A helical minibinder for tubulin-specific chaperone A

The target was tubulin-specific chaperone A from flowering plants: MATLRSLKIKTSTCKRIVKELHSYEKEVEREAAKTADMKDKGADPYDLKQQENVLAESRMMIPDCRKRLEAALEDLKGILAELLEESDEKEGPEIDEARNTIAEVEQVFETTQA

The starting binder had 78 residues: SDLELELIEQLEDFLERLGRRMERLADFFARDLEELDLDPEGAAEYIRRAFHDLEEIYREETSLFLRRRREELEELER

Predicted complex (target, then binder):
Amino acid sequence: MATLRSLKIKTSTCKRIVKELHSYEKEVEREAAKTADMKDKGADPYDLKQQENVLAESRMMIPDCRKRLEAALEDLKGILAELLEESDEKEGPEIDEARNTIAEVEQVFETTQA
Amino acid sequence: SDLELELIEQLEDFLERLGRRMERLADFFARDLEELDLDPEGAAEYIRRAFHDLEEIYREETSLFLRRRREELEELER
């Protein structure tokens, strides 16, 4: 049974995972810049290798996070559709936020799709 | 040996990075929980989801780290 509580939870889950994704993207950006700076300055080969490992680790977080976001988006769309089908209520703050969140997540996938 | 010391340092550095990532995620969950104002049943459901997500990240990151280090050791012992 679809509920407004479940809609709120699934909406928040999507919003949180978007924040997680942005956090990982910022981490990759910082580690990539550090790696580039070390190369420009001719850092010790051992230190550069360890930094390249750190950068590779941070990059791996992104595809996993995107998978979680896709699953959460499908969950949210499903419960929203079920709720709208089962109820006469087509509007409300929880429904509005779910729709806005779906649009935000879809925009995230469009801008990061290569 | 030098290799053992290097692996220990890599593990310590990895655990520190993992700890910071998990701490950041826990902060995101705490903020959400405060803002959502859920009843106790809803809060329990959200908390279970939070632990699932944290566990998944822990498992994925540690598995990758250990696999890469195992591959390095296997190359050296070959």

The site was a helical surface rich in charged residues, running from the target's Arg5 and Lys8, past Arg16 and Lys19, to Tyr46, Asn53 and Asp64. The binder laid two helices, joined by a short loop, along it. All structures and binding changes here were computed, and none was observed in an experiment.

The first mutant, R21N, ranked lower than the starting design. Arg21, in the binder's first helix, had formed a salt bridge with the target's Glu27, whereas the shorter, neutral asparagine only grazed target Tyr24. New contacts elsewhere apparently did not make up for the lost charge pair.

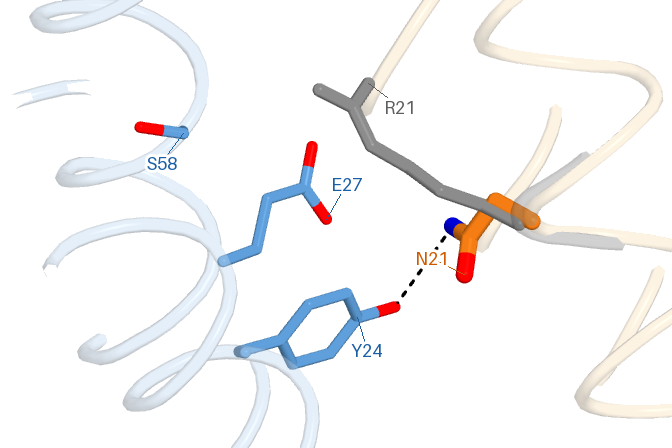
R21N beside target Tyr24, Glu27 and Ser58, with the old side chain gray, the new one orange and target residues blue. Dashes in these pictures mark polar contacts in a single prediction; the text follows the consensus of the predictions, so the two can differ.

R31E was a better predicted binder than the starting design. Arg31, further along the first helix, had placed a positive charge near the target's Lys19. Glutamate turned that likely repulsion into a salt bridge, and binder Asp32 also paired with target Arg16. This mutant became the current lead.

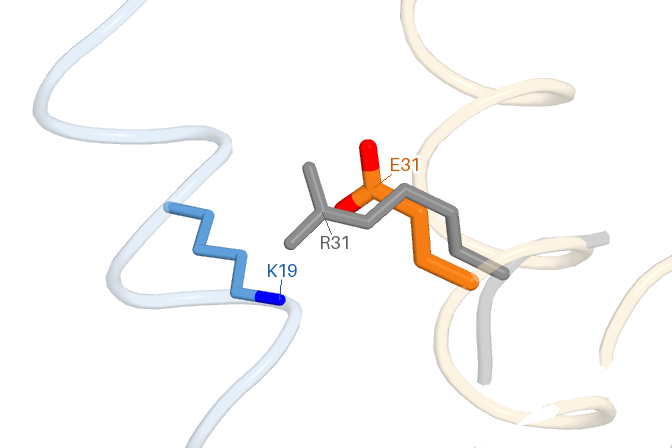
R31E with target Lys19.

With E72L, predicted binding was far weaker. Glu72, in the binder's second helix, had made a salt bridge to target Lys49 and a hydrogen bond to target Asn53. Leucine can make neither, and the mutant could not be placed reliably on the target.

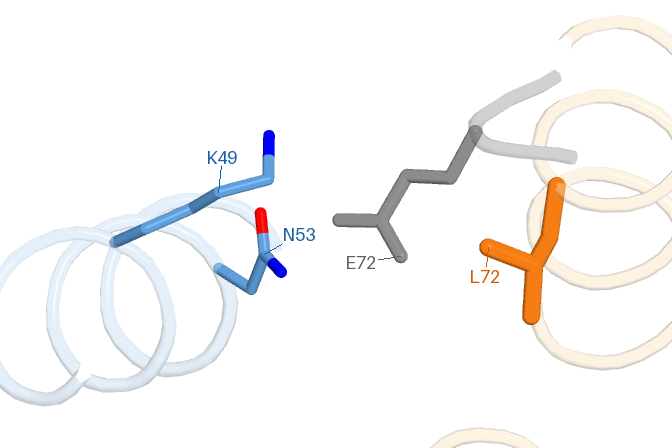
E72L with target Lys49 and Asn53.

L76M ranked about level with the current lead. Near the binder's C-terminus, neither leucine nor methionine kept up a contact with the target, so the replacement had little to act on.

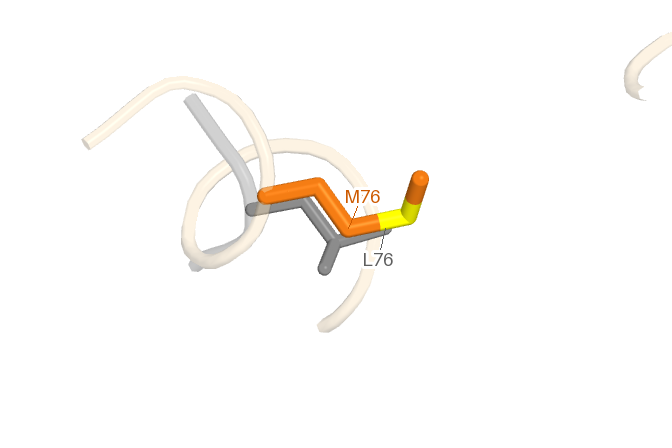
L76M, with no target residue close enough to be drawn.

F14K gave a poorer predicted binder. Phe14 in the first helix had rested against the target's Glu57. Lysine formed a salt bridge with that glutamate, but the binder's Arg21 lost its own bridge to it. The mutant seemed to have given up aromatic packing merely to exchange one charge partner for another.

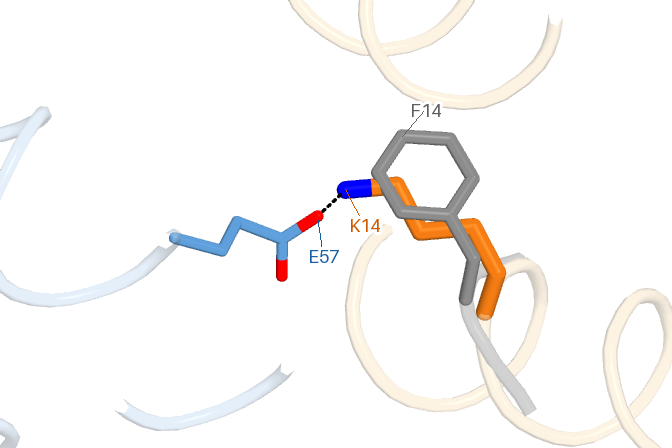
F14K with target Glu57.

For E56A, predicted binding was essentially unchanged. This second-helix glutamate had no lasting target contact in the current lead, and the alanine had none either.

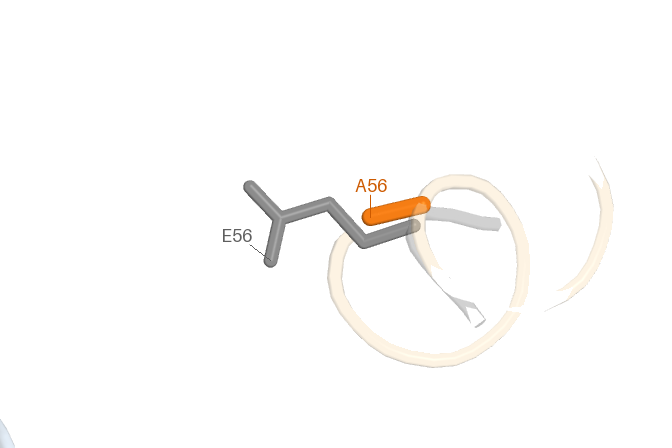
E56A, with no target residue near enough to appear.

L36N ranked higher than the current lead. Leu36, at the end of the first helix, had packed against target Lys8 and Ser12. Asparagine made a backbone hydrogen bond with Lys8 and a hydrogen bond to Ser12, whose hydroxyl plausibly suited a small amide better than a hydrocarbon. The binder's adjoining loop residues Asp37 and Leu38 also engaged Lys8, while its Asp32 left Ser12 and gained a bridge to target Lys19. The current lead now carried R31E+L36N.

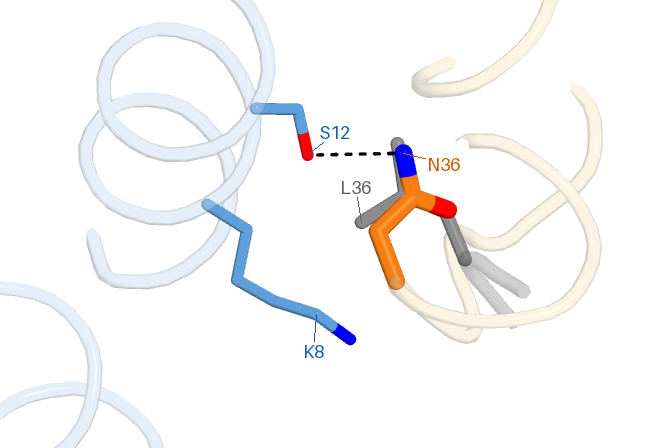
L36N with target Lys8 and Ser12.

E6Q made no real difference to the ranking. Early in the first helix, glutamine lay against the target's Tyr46 just as glutamate had, suggesting that this contact did not depend on charge.

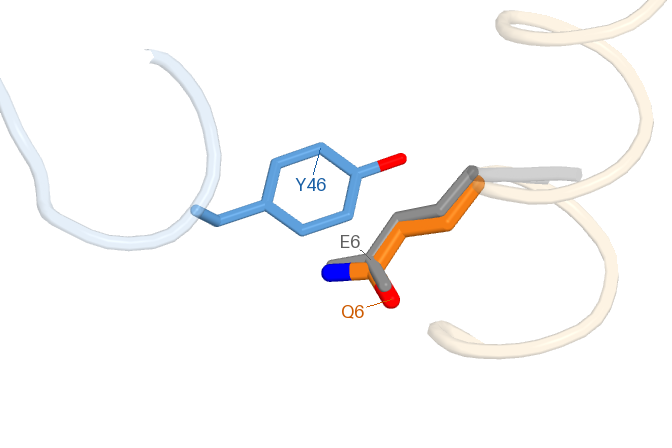
E6Q with target Tyr46.

E72L, tried on the updated lead, was again a far poorer predicted binder. The glutamate's links to target Lys49 and Asn53 were removed, and once more no dependable bound arrangement emerged. This polar pairing may have helped hold the end of the second helix in place.

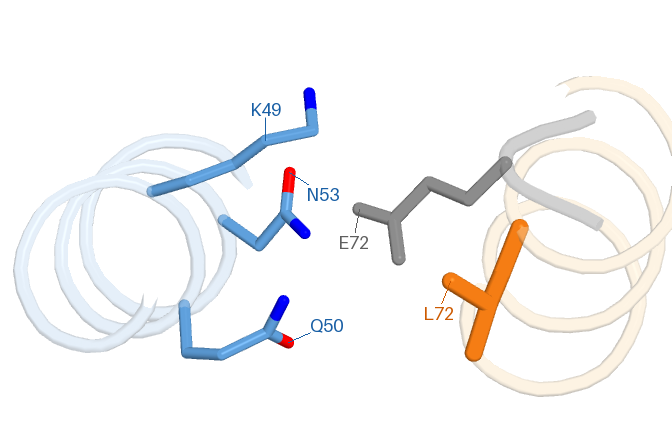
E72L laid onto the earlier design's pose, with target Lys49, Gln50 and Asn53.

The triple mutant E6Q+I57S+R69Q ranked far lower. Ile57, midway along the second helix, had packed against the target's Arg68; the small serine only brushed that residue and target Tyr24, Met61 and Asp64. The binder's Glu61 also came close to the like-charged target Glu57. Gln6 kept its packing, and binder position 69 had no stable contact before or after. The loss of isoleucine's bulk was thus the likeliest cause, although I57S was not tested alone.

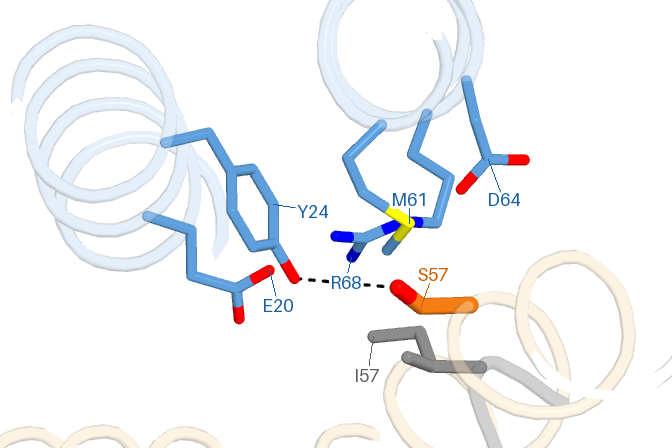
I57S with target Glu20, Tyr24, Met61, Asp64 and Arg68.

Predicted binding grew stronger with D27G+L64R+R69Q. Leu64 in the second helix had lain against the target's Met60. Arginine, with its long aliphatic stem and charged tip, preserved that packing and added a salt bridge to target Asp64. Binder positions 27 and 69 stayed out of regular contact, while its Asp32 gained contacts with target Arg16 and its Glu41 with target Arg5. The new bridge was a plausible explanation, but no mutant separated the replacements. All three joined the current lead.

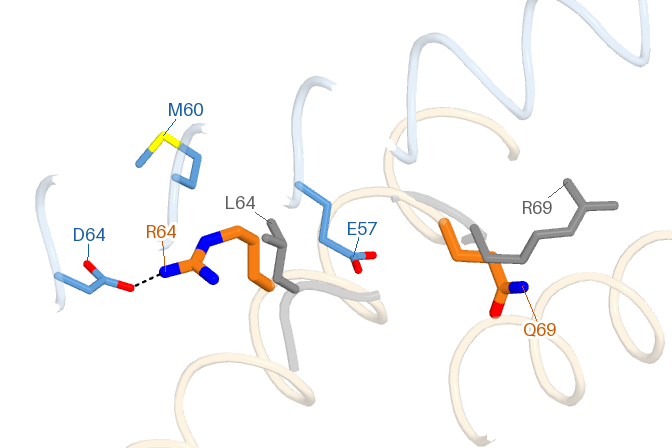
L64R and R69Q with target Glu57, Met60 and Asp64.

N36L+L54Q+R68M ranked below the new lead. Restoring leucine at binder position 36 traded the hydrogen bonds with target Lys8 and Ser12 for packing, and binder Asp32 lost its bridge to target Lys19. In the second helix, Gln54 gained a hydrogen bond to target Glu20, and Met68 sat against target Asn53 as arginine had. The result agreed with the earlier preference for asparagine, though the other replacements could have contributed.

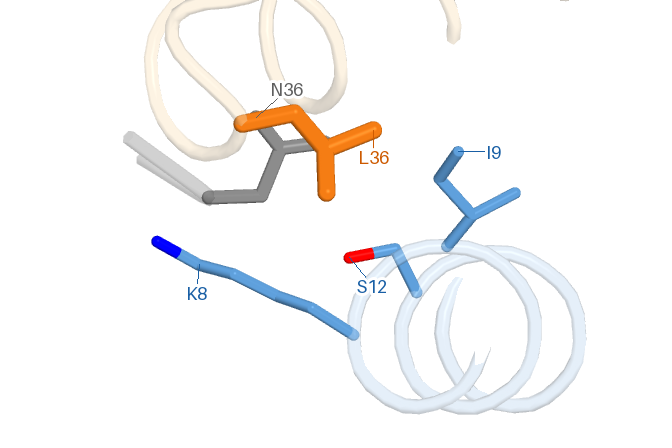
N36L with target Lys8, Ile9 and Ser12.

On this lead, E72L weakened predicted binding, though less severely than before. Here Glu72 had offered a hydrogen bond to target Asn53 without the salt bridge, perhaps leaving less to lose. Leucine made only glancing contact with target Lys49 and Gln50, and binder Gln10 lost its hydrogen bond to target Tyr46.

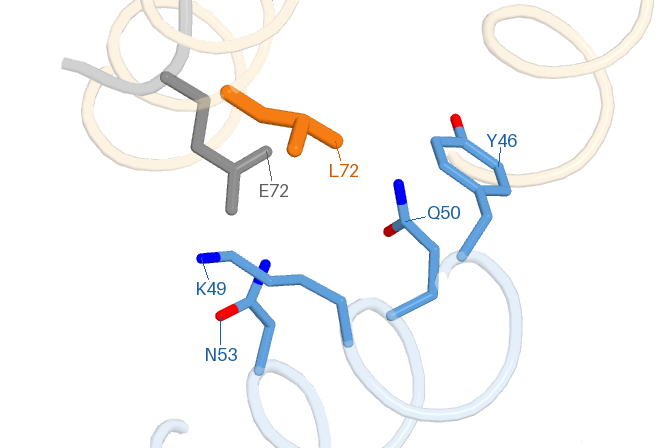
E72L with target Tyr46, Lys49, Gln50 and Asn53.

N36Y was a poorer predicted binder than the current lead. Tyrosine still hydrogen-bonded to target Ser12, bonded to the backbone of target Lys8 and Ile9, and added packing. However, binder Asp37 lost its backbone bond to Lys8, and binder Asp32 exchanged its packing and backbone bond with target Arg16 for a salt bridge. The large ring may have unsettled its neighbours, so hydrogen bonding alone did not seem sufficient here.

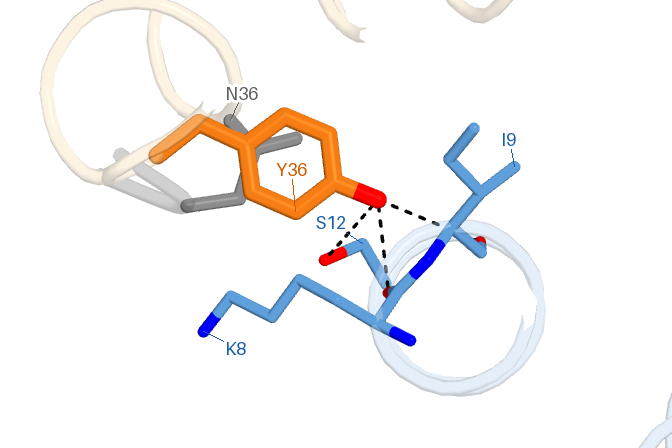
N36Y with target Lys8, Ile9 and Ser12.

E6Q+Q10N+R68M left the ranking about where it was. Shortening the binder's Gln10 to asparagine cost its hydrogen bonds to target Tyr46 and Gln50, but Gln6 picked up a bond to that tyrosine. Binder Met68 kept the packing on target Asn53. Either the changes offset each other or the lost bonds mattered little.

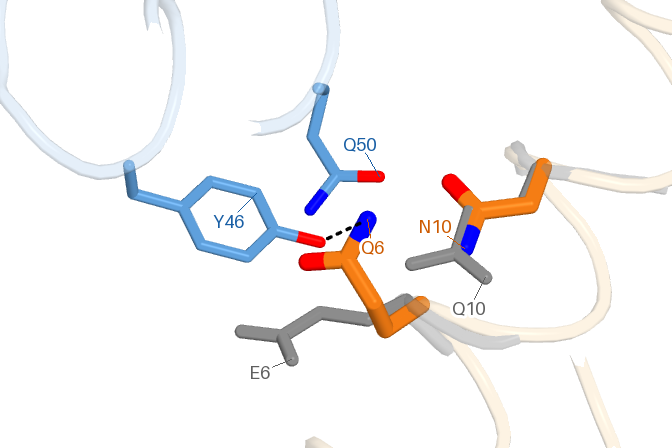
Q10N and E6Q with target Tyr46 and Gln50.

A50L lowered the ranking. Ala50 in the second helix had been just within reach of the target's Arg16, and leucine found no consistent target partner. Binder Asp32 lost contacts with Arg16, and binder Asp37 its backbone bond to target Lys8. The extra bulk may have shifted the helices, but the contacts at position 50 itself did not explain the result.

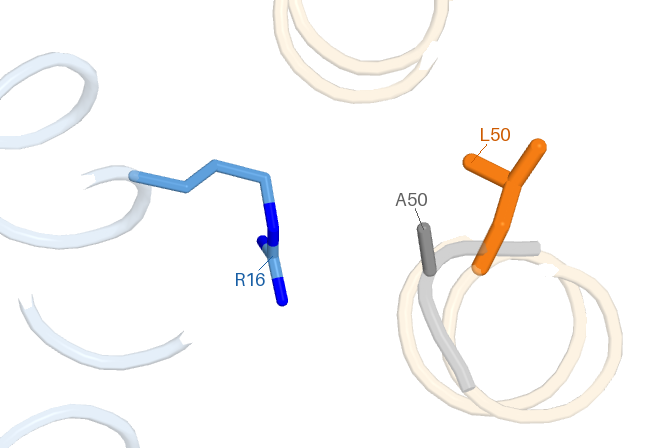
A50L with target Arg16.

The best design overall carried D27G+R31E+L36N+L64R+R69Q and ranked far higher than the start, with a confidently predicted interface. Its sequence was: SDLELELIEQLEDFLERLGRRMERLAGFFAEDLEENDLDPEGAAEYIRRAFHDLEEIYREETSRFLRRQREELEELER

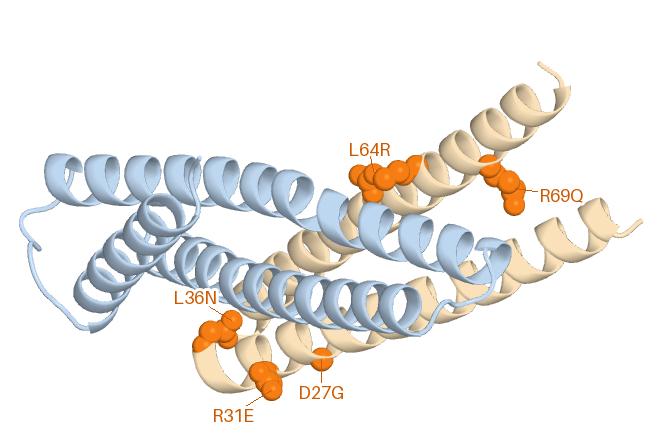
The final complex, with the target pale blue, the binder pale orange and side chains that differ from the start shown as orange spheres.

For this target, the predictions favored charges matched to their local partners. On the binder's first helix, that meant arginine at 21 facing target Glu27 and Glu57, and glutamate at 31 facing target Lys19. They also favored aromatic packing at 14 and a compact amide at 36, beside target Lys8 and Ser12. On the second helix, they favored glutamate at 72 near target Lys49 and Asn53, and a small residue at 50. With less certainty, because these replacements came in groups, they favored a bulky hydrophobic residue at 57 and arginine at 64, spanning target Met60 and Asp64.

Binder positions 6, 56 and 76 tolerated the replacements tried. The predictions argued against a positive charge facing target Lys19, a lysine at 14 competing for target Glu57, added bulk at 36 or 50, and, most consistently, leucine in place of the binder's Glu72.